# Editing a nanobody against an Arthrobacter thymidylate kinase

A proline sits between a phenylalanine and an arginine on the surface of thymidylate kinase from an unclassified Arthrobacter, offering a small nonpolar ring for a binder to lean against. The binder here is a nanobody, edited one residue at a time. Every structure and every effect on binding described below comes from computation rather than experiment.

Target sequence: MLIVLTGIDGAGKTTAARAAVDAARLAGGRALLLRNHAGRRNMTQWSERSGVPLSPRLADALETVIRTANVLVSHARARRFSGLVVMDRHLYCQLALRSVRGIRPGRFIPWLLRRLPAPDLVIHFDVAPQRALERILRRGTDIETLEELTALSEGYRALPDFPRFVLIDAGATQDEVLAELTDAIHGAASGTAGNPAGGAGRISVKQSTSLR

Starting nanobody: EVQLVESGGGLVQPGGSLRLSCAASGRTDSINNMAWFRQAPGQEREFVAGISLRFGYTLYADSVRGRFTNSRDNSKNTLYLQMNSLRAEDTAVYYCAAIPRTRARYNFIPEAMDYWGQGTLVTVSS

This is the structural model for those sequences.
């Protein structure tokens, strides 16, 4: 089973992902956590050392290459793995970044999303940007501004596939977030109704025969 | 128990406008998300627009973004869909749908909706 986690920084995705993998392993299952970063930190450090500023388009191009490579490796590993596979980020976050930067989605990322194996779930950790900022500051990680977090949150909501994402209230307590994530995973694993989250860019409707 | 009743459908020229209404009645305090779906003849229902009360935002399908506006009157528990710049491909039966507060999962796919209206026909033809 393949699940993809999305959301802004400070949403608690990584903590929830580790807890879900640990819970699956404690229950006697196999689980794998994969991360699909774009190398943004390394590029920032290079830009500072070299004195060369990265334009939004250049940053997008480099990030797209790195994230695509990581996603392809992650899917190759997931294909060879039997059990729960959790991907922390995917190509959706690059599309959200493009929206923030005023860059068109292009044809490559949407094409690749349709070609890759469809995840059983795409889960979006929804959190108020102010709350995410508080969590980031408390952890002492790389600083984001409230404006950047707000713009990225809106960028996710603008994605064509966003209505298909399963939303989790990441403003709730850590235990509540984990319980919601666990319930979503169990619902998908049991195969109830036989309706997966679907592939990129596609929604299937089978309940139209429900009559009153 | 929640009942949803759509109204405001009809015949309109291309480029024209219509405003659909979805009145919710019954246990309306139990509604968390409301959405519009549409179904053209021979096709599956597709998402058009939605409002999430739990998460505080409005979503649109790409095909209608910038032309349709989804809004809600909280005092009347009524969801509106303002449809502008209508095209022939917008011809469909439009359905209102809702998710109760007790659902653990909150996405805008037809399988996630617990309550459906009977639909209202919109025809865009010259």
């Amino acid at each position: 089973m393949l699940i993809v986690l999305t959301g802004i920084d400070g949403a608690g995705k990584t903590t929830a992902a580790r807890a879900a993998v640990d819970a699956a392993r404690l229950a006697g299952g196999r689980a794998l956590l994969l991360r699909n970063h774009a190398g943004r930190r390394n590029m920032t450090q290079w830009s500072e050392r070299s004195g060369v500023p990265l334009s939004p388009r250049l940053a997008d191009a480099l990030e797209t290459v790195i994230r695509t490579a990581n996603v392809l490796v992650s899917h190759a590993r997931a294909r060879r793995f039997s059990g729960l596979v959790v991907m922390d980020r995917h190509l959706y976050c690059q599309l959200a970044l493009r929206s923030v930067r005023g860059i068109r989605p292009g044809r490559f990322i949407p094409w690749l999303l349709r070609r890759l194996p469809a995840p059983d779930l795409v889960i979006h950790f929804d959190v108020a940007p102010q709350r995410a900022l508080e969590r980031i500051l408390r952890r002492g990680t790389d600083i984001e501004t409230l404006e950047e977090l707000t713009a990225l949150s809106e960028g996710y909501r603008a994605l064509p596939d966003f209505p298909r994402f399963v939303l989790i209230d990441a403003g709730a307590t850590q235990d509540e977030v984990l319980a919601e994530l666990t319930d979503a995973i169990h619902g998908a694993a049991s195969g109830t109704a036989g309706n997966p989250a679907g592939g990129a860019g596609r929604i299937s409707v089978k309940q139209s025969t429900s009559l009153r | 128990e929640v009942q949803l009743v759509e109204s405001g459908g009809g015949l309109v020229q291309p480029g024209g406008s219509l405003r659909l209404s979805c009145a919710a009645s019954g246990r309306t305090d139990s509604i968390n998300n409301m959405a519009w779906f549409r179904q053209a003849p021979g096709q599956e229902r597709e998402f058009v627009a939605g409002i999430s009360l739990r998460f505080g935002y409005t979503l649109y399908a790409d095909s209608v973004r910038g032309r349709f506006t989804n809004s809600r009157d909280n005092s009347k528990n009524t969801l509106y869909l303002q449809m502008n710049s209508l095209r022939a491909e917008d011809t469909a039966v439009y359905y209102c749908a809702a998710i109760p507060r007790t659902r653990a999962r909150y996405n805008f796919i037809p399988e996630a909706m617990d309550y459906w209206g009977q639909g209202t026909l919109v025809t865009v033809s010259s």

Residues are numbered sequentially along each chain, without an antibody numbering scheme. The proline is target Pro163, and at the start it touches binder Phe47 in the framework, Leu59 in the CDR2 loop and Phe108 in the CDR3 loop. This design is the first running best.

## 1. Ile109→Pro

Binder Ile109, in CDR3, rests against target Arg164. In simulations of the complex, the Ile109→Pro variant binds far less favorably than the running best.

The model finds no reliable way to seat it. Proline restricts the backbone and removes an amide hydrogen, which may distort the loop. Ile109 stays.

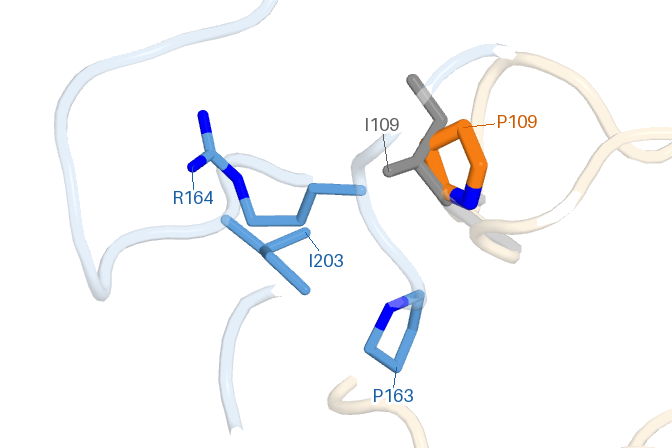
Ile109→Pro laid onto the earlier pose, with the old side chain gray, the new one orange, and target Pro163, Arg164 and Ile203 blue. The close-ups each come from a single predicted structure, whose polar contacts are dashed; a bond that most other predictions lack is treated as absent in the text.

## 2. Arg105→Gly

Binder Arg105, also in CDR3, lies against target Val166. By the model's reckoning, the Arg105→Gly variant is a stronger binder, and it becomes the running best.

Glycine only grazes target Val166, Leu167 and Glu180, but the nanobody shifts. Binder Tyr57 now touches and hydrogen-bonds to target Asp126, and binder Arg54 meets target Asp169. In exchange, binder Phe55, Tyr57 and Leu59 leave target Ile168, Leu167 and Pro163, respectively. Less bulk or a more flexible backbone may let CDR2 settle into a better position.

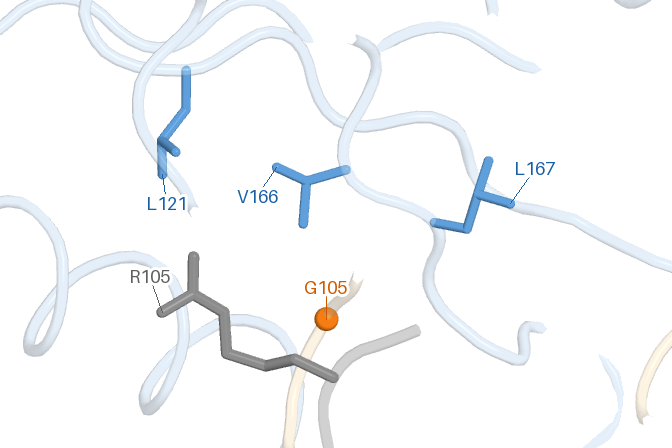
Arg105→Gly beside target Leu121, Val166 and Leu167.

## 3. Ile109→Asp

Binder Ile109 now touches target Ser204 as well as Arg164, and this edit puts a negative charge near that arginine. Frankly, the Ile109→Asp mutant looks like a large setback in the prediction.

No trustworthy arrangement emerges. Isoleucine probably fits the nonpolar stem of the arginine, and a short, charged side chain cannot supply that surface.

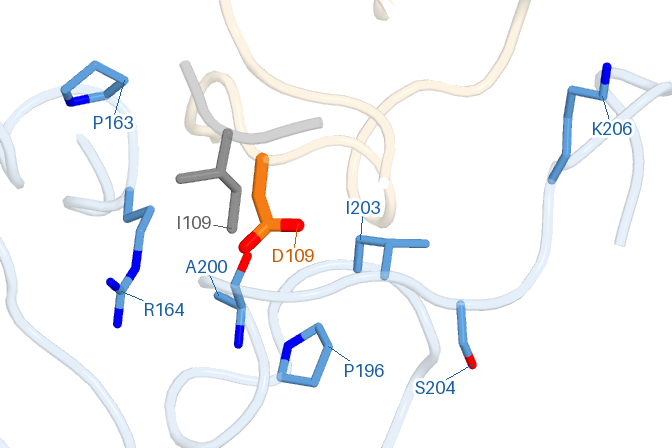
Ile109→Asp with nearby target residues, including Pro163, Arg164 and Ser204.

## 4. Tyr57→Asp

Binder Tyr57, in CDR2, hydrogen-bonds to target Asp126 and lies against it, Arg157 and Phe162. When Tyr57→Asp is applied, binding is expected to weaken sharply.

The variant's placement is too uncertain to read. The likely costs are the loss of the aromatic ring and the arrival of a negative charge near target Asp126.

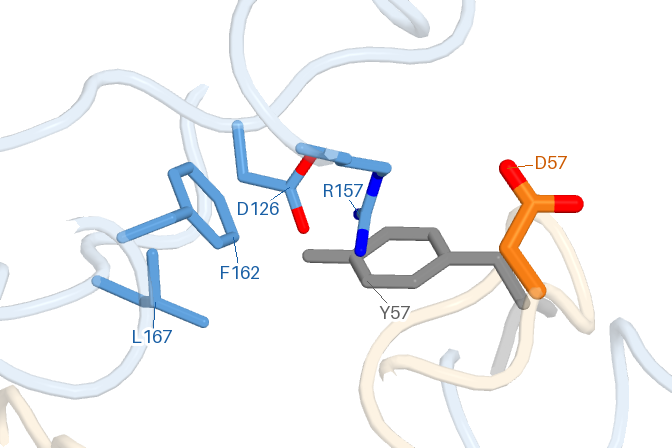
Tyr57→Asp among target Asp126, Arg157, Phe162 and Leu167.

## 5. Tyr57→Arg

The same binder tyrosine, bonded to target Asp126, now gives way to a positive side chain. Scored against the target, Tyr57→Arg shows a large loss in predicted affinity.

Again the model cannot place the nanobody reliably. Arginine could in principle pair with the aspartate, but target Arg157 is also close. With both charges disfavored, the shape of tyrosine's ring and the position of its hydroxyl seem to matter more.

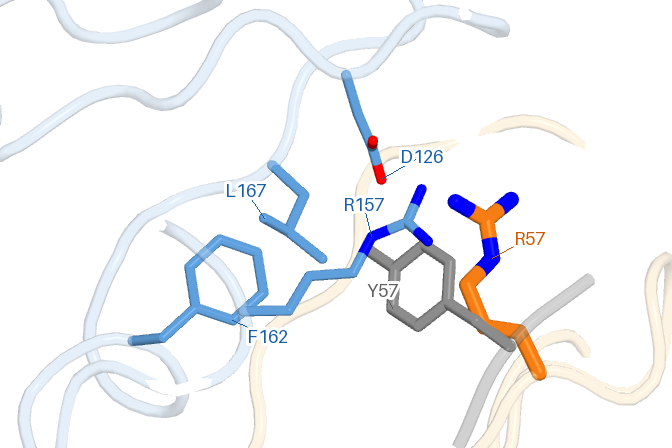
Tyr57→Arg laid onto the earlier pose, with target Asp126, Arg157, Phe162 and Leu167.

## 6. Asn107→Tyr

Binder Asn107, in CDR3, touches target Arg164 and hydrogen-bonds to its backbone. Evaluated in the model, Asn107→Tyr hurts binding badly.

There is no dependable complex to inspect. Asparagine's compact amide can tuck close to a backbone, whereas tyrosine probably loses that bond and crowds the space.

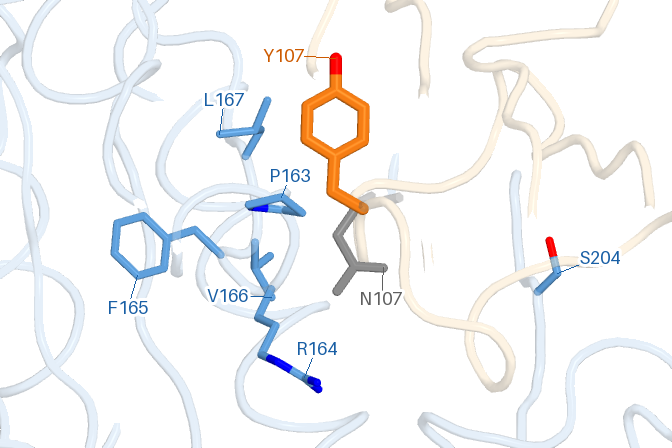
Asn107→Tyr alongside target Pro163 through Leu167, and Ser204.

## 7. Ile109→Asn

This edit gives binder position 109, where isoleucine meets target Arg164 and Ser204, a neutral polar side chain of similar size. In simulations, the Ile109→Asn variant binds far less favorably than the running best.

Its position on the target is unresolved. Since asparagine has no charge, charge alone is unlikely to explain the aspartate result. All three replacements are consistent with a need for isoleucine's branched, nonpolar surface.

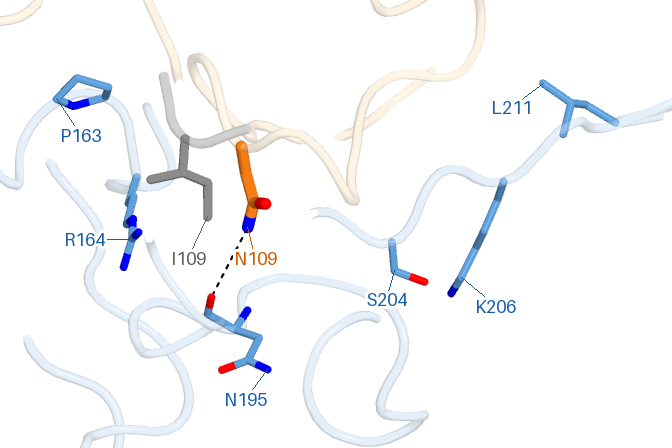
Ile109→Asn with nearby target residues, including Pro163, Arg164 and Ser204.

## 8. Phe108→Leu

Binder Phe108 rests on target Pro163, and their backbones share a hydrogen bond. By the model's reckoning, the Phe108→Leu variant is a much weaker binder than the running best.

No convincing binding geometry appears, although leucine is hydrophobic and has the same backbone groups. Aromatic rings stack well against proline, so the flat ring may be what holds this part of CDR3 in position.

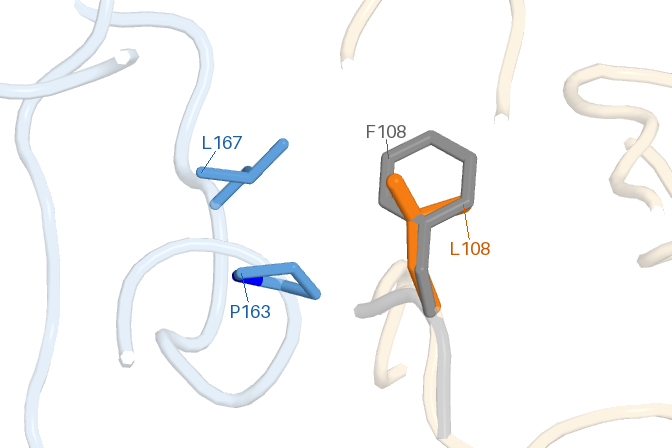
Phe108→Leu laid onto the earlier pose, with target Pro163 and Leu167.

## 9. Tyr57→Gln

Glutamine offers an uncharged hydrogen-bonding group where binder Tyr57 meets target Asp126, Arg157 and Phe162. As modelled, the Tyr57→Gln mutant looks like a long stride backward.

This variant also lacks a reliable placement. The ability to hydrogen-bond is apparently not enough: tyrosine presents its hydroxyl on a rigid, broad ring, which none of the three substitutes has.

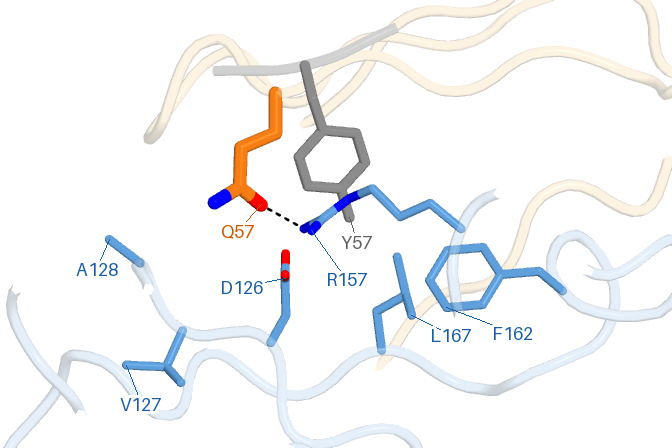
Tyr57→Gln with nearby target residues, including Asp126, Arg157 and Phe162.

## 10. Tyr106→Leu

In the running best, binder Tyr106 of CDR3 leans on target Leu167, a strand residue, and their backbones are hydrogen-bonded. With Tyr106→Leu applied, binding is predicted to weaken greatly.

The backbone bond survives, but the packing is lost and the nanobody moves. Binder Arg54 loses its salt bridge to target Asp169, and binder Tyr57 its hydrogen bond to target Asp126. New contacts elsewhere, with target Leu167, Ile168 and Pro196, do not appear to compensate. The tyrosine may help keep the whole interface aligned.

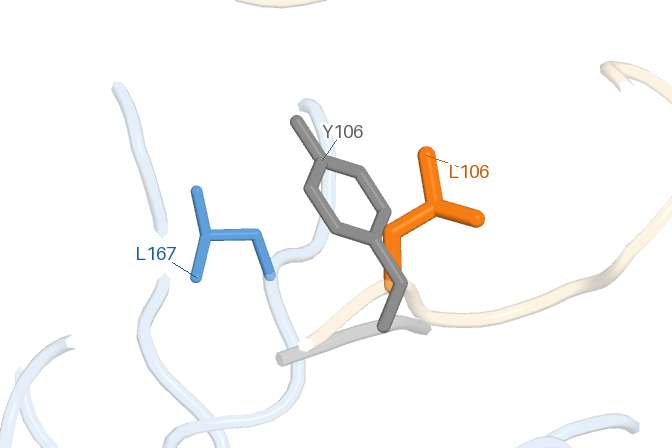
Tyr106→Leu beside target Leu167.

## 11. Leu59→Ile

Binder Leu59, in CDR2, touches target Arg157 and Phe162, and this edit moves its branch point closer to the backbone. Scored against the target, Leu59→Ile gains predicted affinity and joins Arg105→Gly in the running best.

The pose adjusts, and isoleucine keeps both contacts while recovering the one with target Pro163 that was lost in step 2. The two side chains are isomers, so the gain probably comes from a closer match in shape.

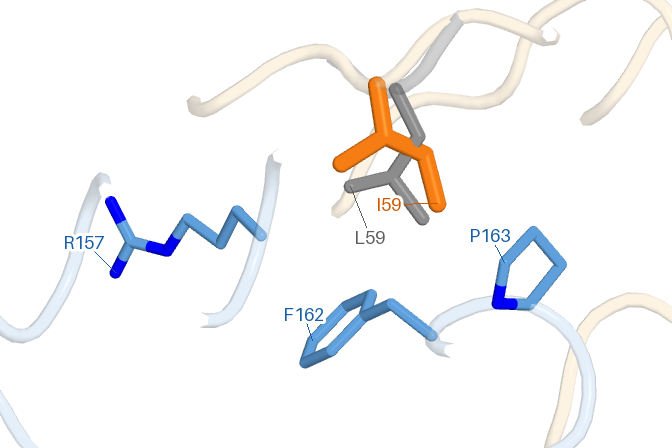
Leu59→Ile against target Arg157, Phe162 and Pro163.

## 12. Tyr106→Ile

Isoleucine next replaces binder Tyr106, which still holds target Leu167 through packing and a backbone bond. In the computed evaluation, Tyr106→Ile hurts binding.

As with leucine, the bond remains and the packing goes. The nanobody shifts and binder Arg54 gains a salt bridge to target Glu180, without making up the loss. These shorter, branched side chains seem unable to reproduce tyrosine's fit.

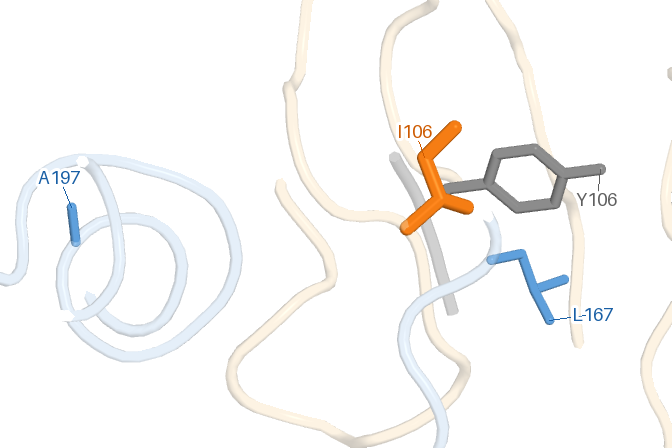
Tyr106→Ile with target Leu167 and Ala197.

## 13. Tyr115→Arg

Binder Tyr115, at the end of CDR3, has no lasting contact with the target. In simulations, the Tyr115→Arg variant binds about as favorably as the running best.

Arginine finds no steady partner either, which probably explains the tolerance. Binder Ala104 picks up a contact with target Asp183, to no evident benefit, and the edit is not carried forward.

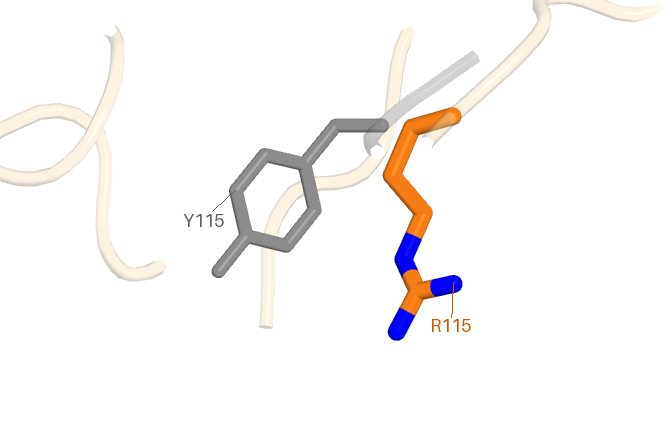
Tyr115→Arg, with no target residue near enough to draw.

## 14. Glu111→Trp

Binder Glu111, in CDR3, only brushes target Ala200 and Ser204, and tryptophan offers a much larger surface. By the model's reckoning, the Glu111→Trp variant is a far weaker binder than the running best.

The ring reaches target Asn195 and Ala197, and the nanobody moves. Binder Arg54 switches its salt bridge from target Asp169 to Glu180, while binder Phe55 gains target Leu167 and Ile168. Binder Tyr57 and Ile59, however, stop packing against target Asp126 and Arg157, respectively. The added contacts seem to come at the price of displacing CDR2.

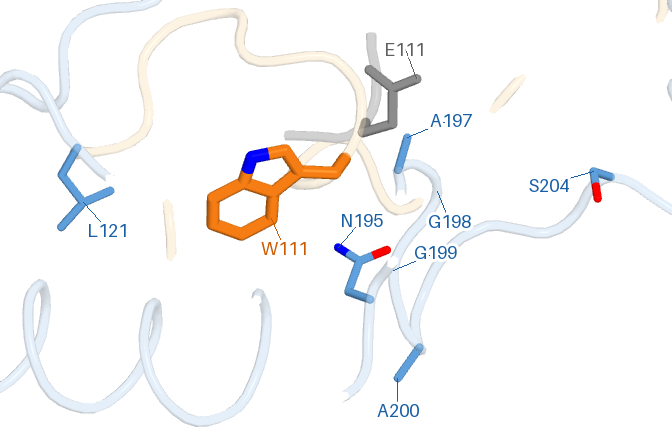
Glu111→Trp with nearby target residues, including Asn195, Ala197, Ala200 and Ser204.

## 15. Pro100→Gly

Binder Pro100, early in CDR3, makes no persistent target contact, and glycine allows far more backbone freedom. In the prediction, the Pro100→Gly mutant looks like a wash.

The pose shifts, but glycine likewise stays out of steady contact. Proline's rigidity appears dispensable here, though with nothing gained the running best keeps it.

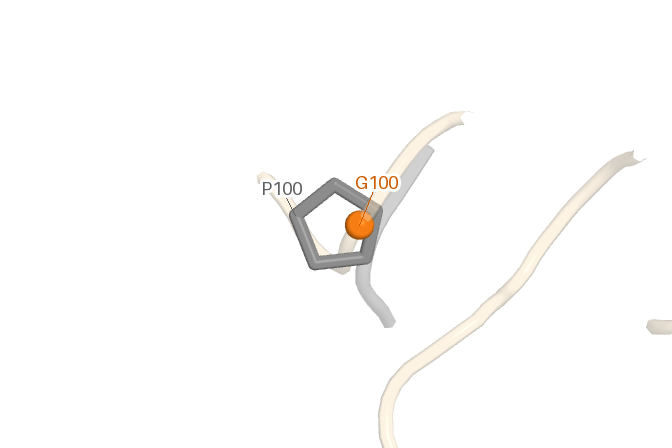
Pro100→Gly, with no target residue close enough to show.

## 16. Ile59→Pro

Binder Ile59 spans target Arg157, Phe162 and Pro163. When Ile59→Pro is applied, the hold on the target is expected to weaken severely.

Only the Pro163 contact remains at this position. In the shifted complex, binder Tyr57 leaves target Asp126, and binder Arg54 trades target Asp169 for Glu180. Binder Phe55 gains a backbone hydrogen bond to target Arg157 and contact with target Leu167. Proline's short reach and constrained backbone probably disturb CDR2 more than these gains can repay.

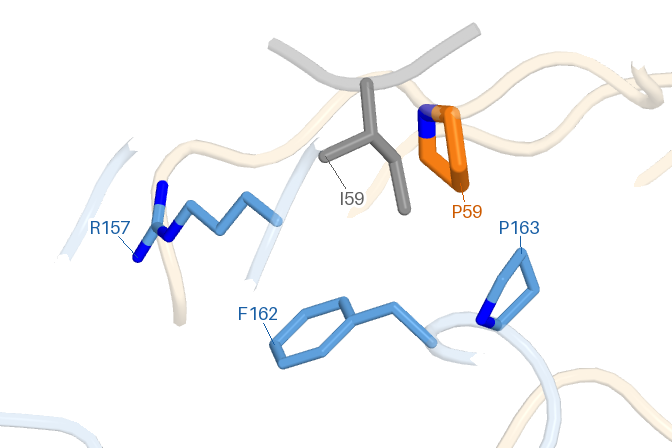
Ile59→Pro beside target Arg157, Phe162 and Pro163.

## 17. Tyr106→Arg

This edit places a long, positive side chain where binder Tyr106 lies against target Leu167. Evaluated computationally, Tyr106→Arg neither helps nor hurts binding appreciably.

Arginine keeps the backbone bond and, like leucine and isoleucine, loses the packing. It also forms a salt bridge with target Glu180, while binder Phe108 takes up contact with target Leu167 and binder Tyr57 with target Phe162. These additions plausibly offset the missing ring. Tyr106 stays.

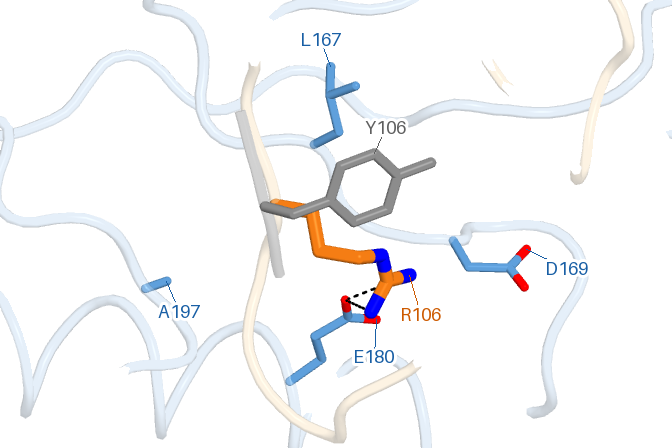
Tyr106→Arg among target Leu167, Asp169, Glu180 and Ala197.

## The resulting design

The best design overall is Arg105→Gly/Leu59→Ile. It is predicted to bind far better than the starting nanobody, although confidence in its modelled interface is only moderate.

Final sequence: EVQLVESGGGLVQPGGSLRLSCAASGRTDSINNMAWFRQAPGQEREFVAGISLRFGYTIYADSVRGRFTNSRDNSKNTLYLQMNSLRAEDTAVYYCAAIPRTRAGYNFIPEAMDYWGQGTLVTVSS

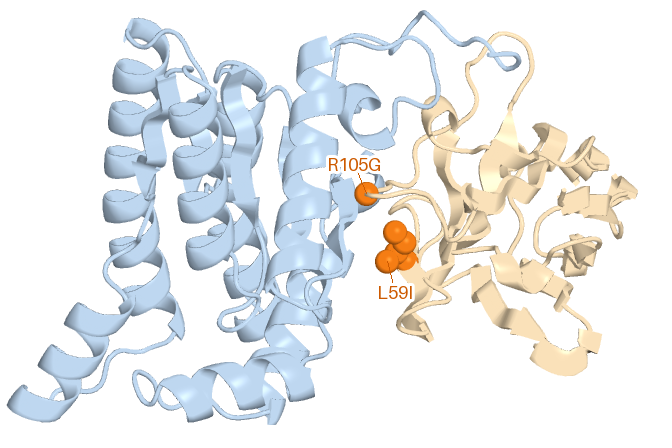
The whole final complex, with the target pale blue, the binder pale orange and the side chains that differ from the start as orange spheres.

## What this target wants from a binder

The predictions favor a CDR3 that hydrogen-bonds to the target backbone at Leu167, Arg164 and Pro163, through binder positions 106, 107 and 108. The preferred side chains are a compact amide at 107, an aromatic ring at 108 and nonpolar isoleucine at 109. Position 106 takes tyrosine for packing or, about equally well, arginine for a salt bridge. Beside this stretch, glycine at 105 does better than arginine.

In CDR2, they favor tyrosine at 57, bonded to target Asp126, and isoleucine at 59, covering target Arg157, Phe162 and Pro163. The salt bridge from binder Arg54 to target Asp169 accompanies the best pose, though no edit tests it directly.

The binder changes to avoid, as modelled, are proline at 59 or 109, polar residues at 109, loss of the ring at 57 or 108, branched aliphatic residues at 106, and large aromatics at 107 or 111. Positions 100 and 115 tolerate the edits tried but gain nothing. A new contact on this surface seems worthwhile mainly when it leaves the anchors of both loops in place.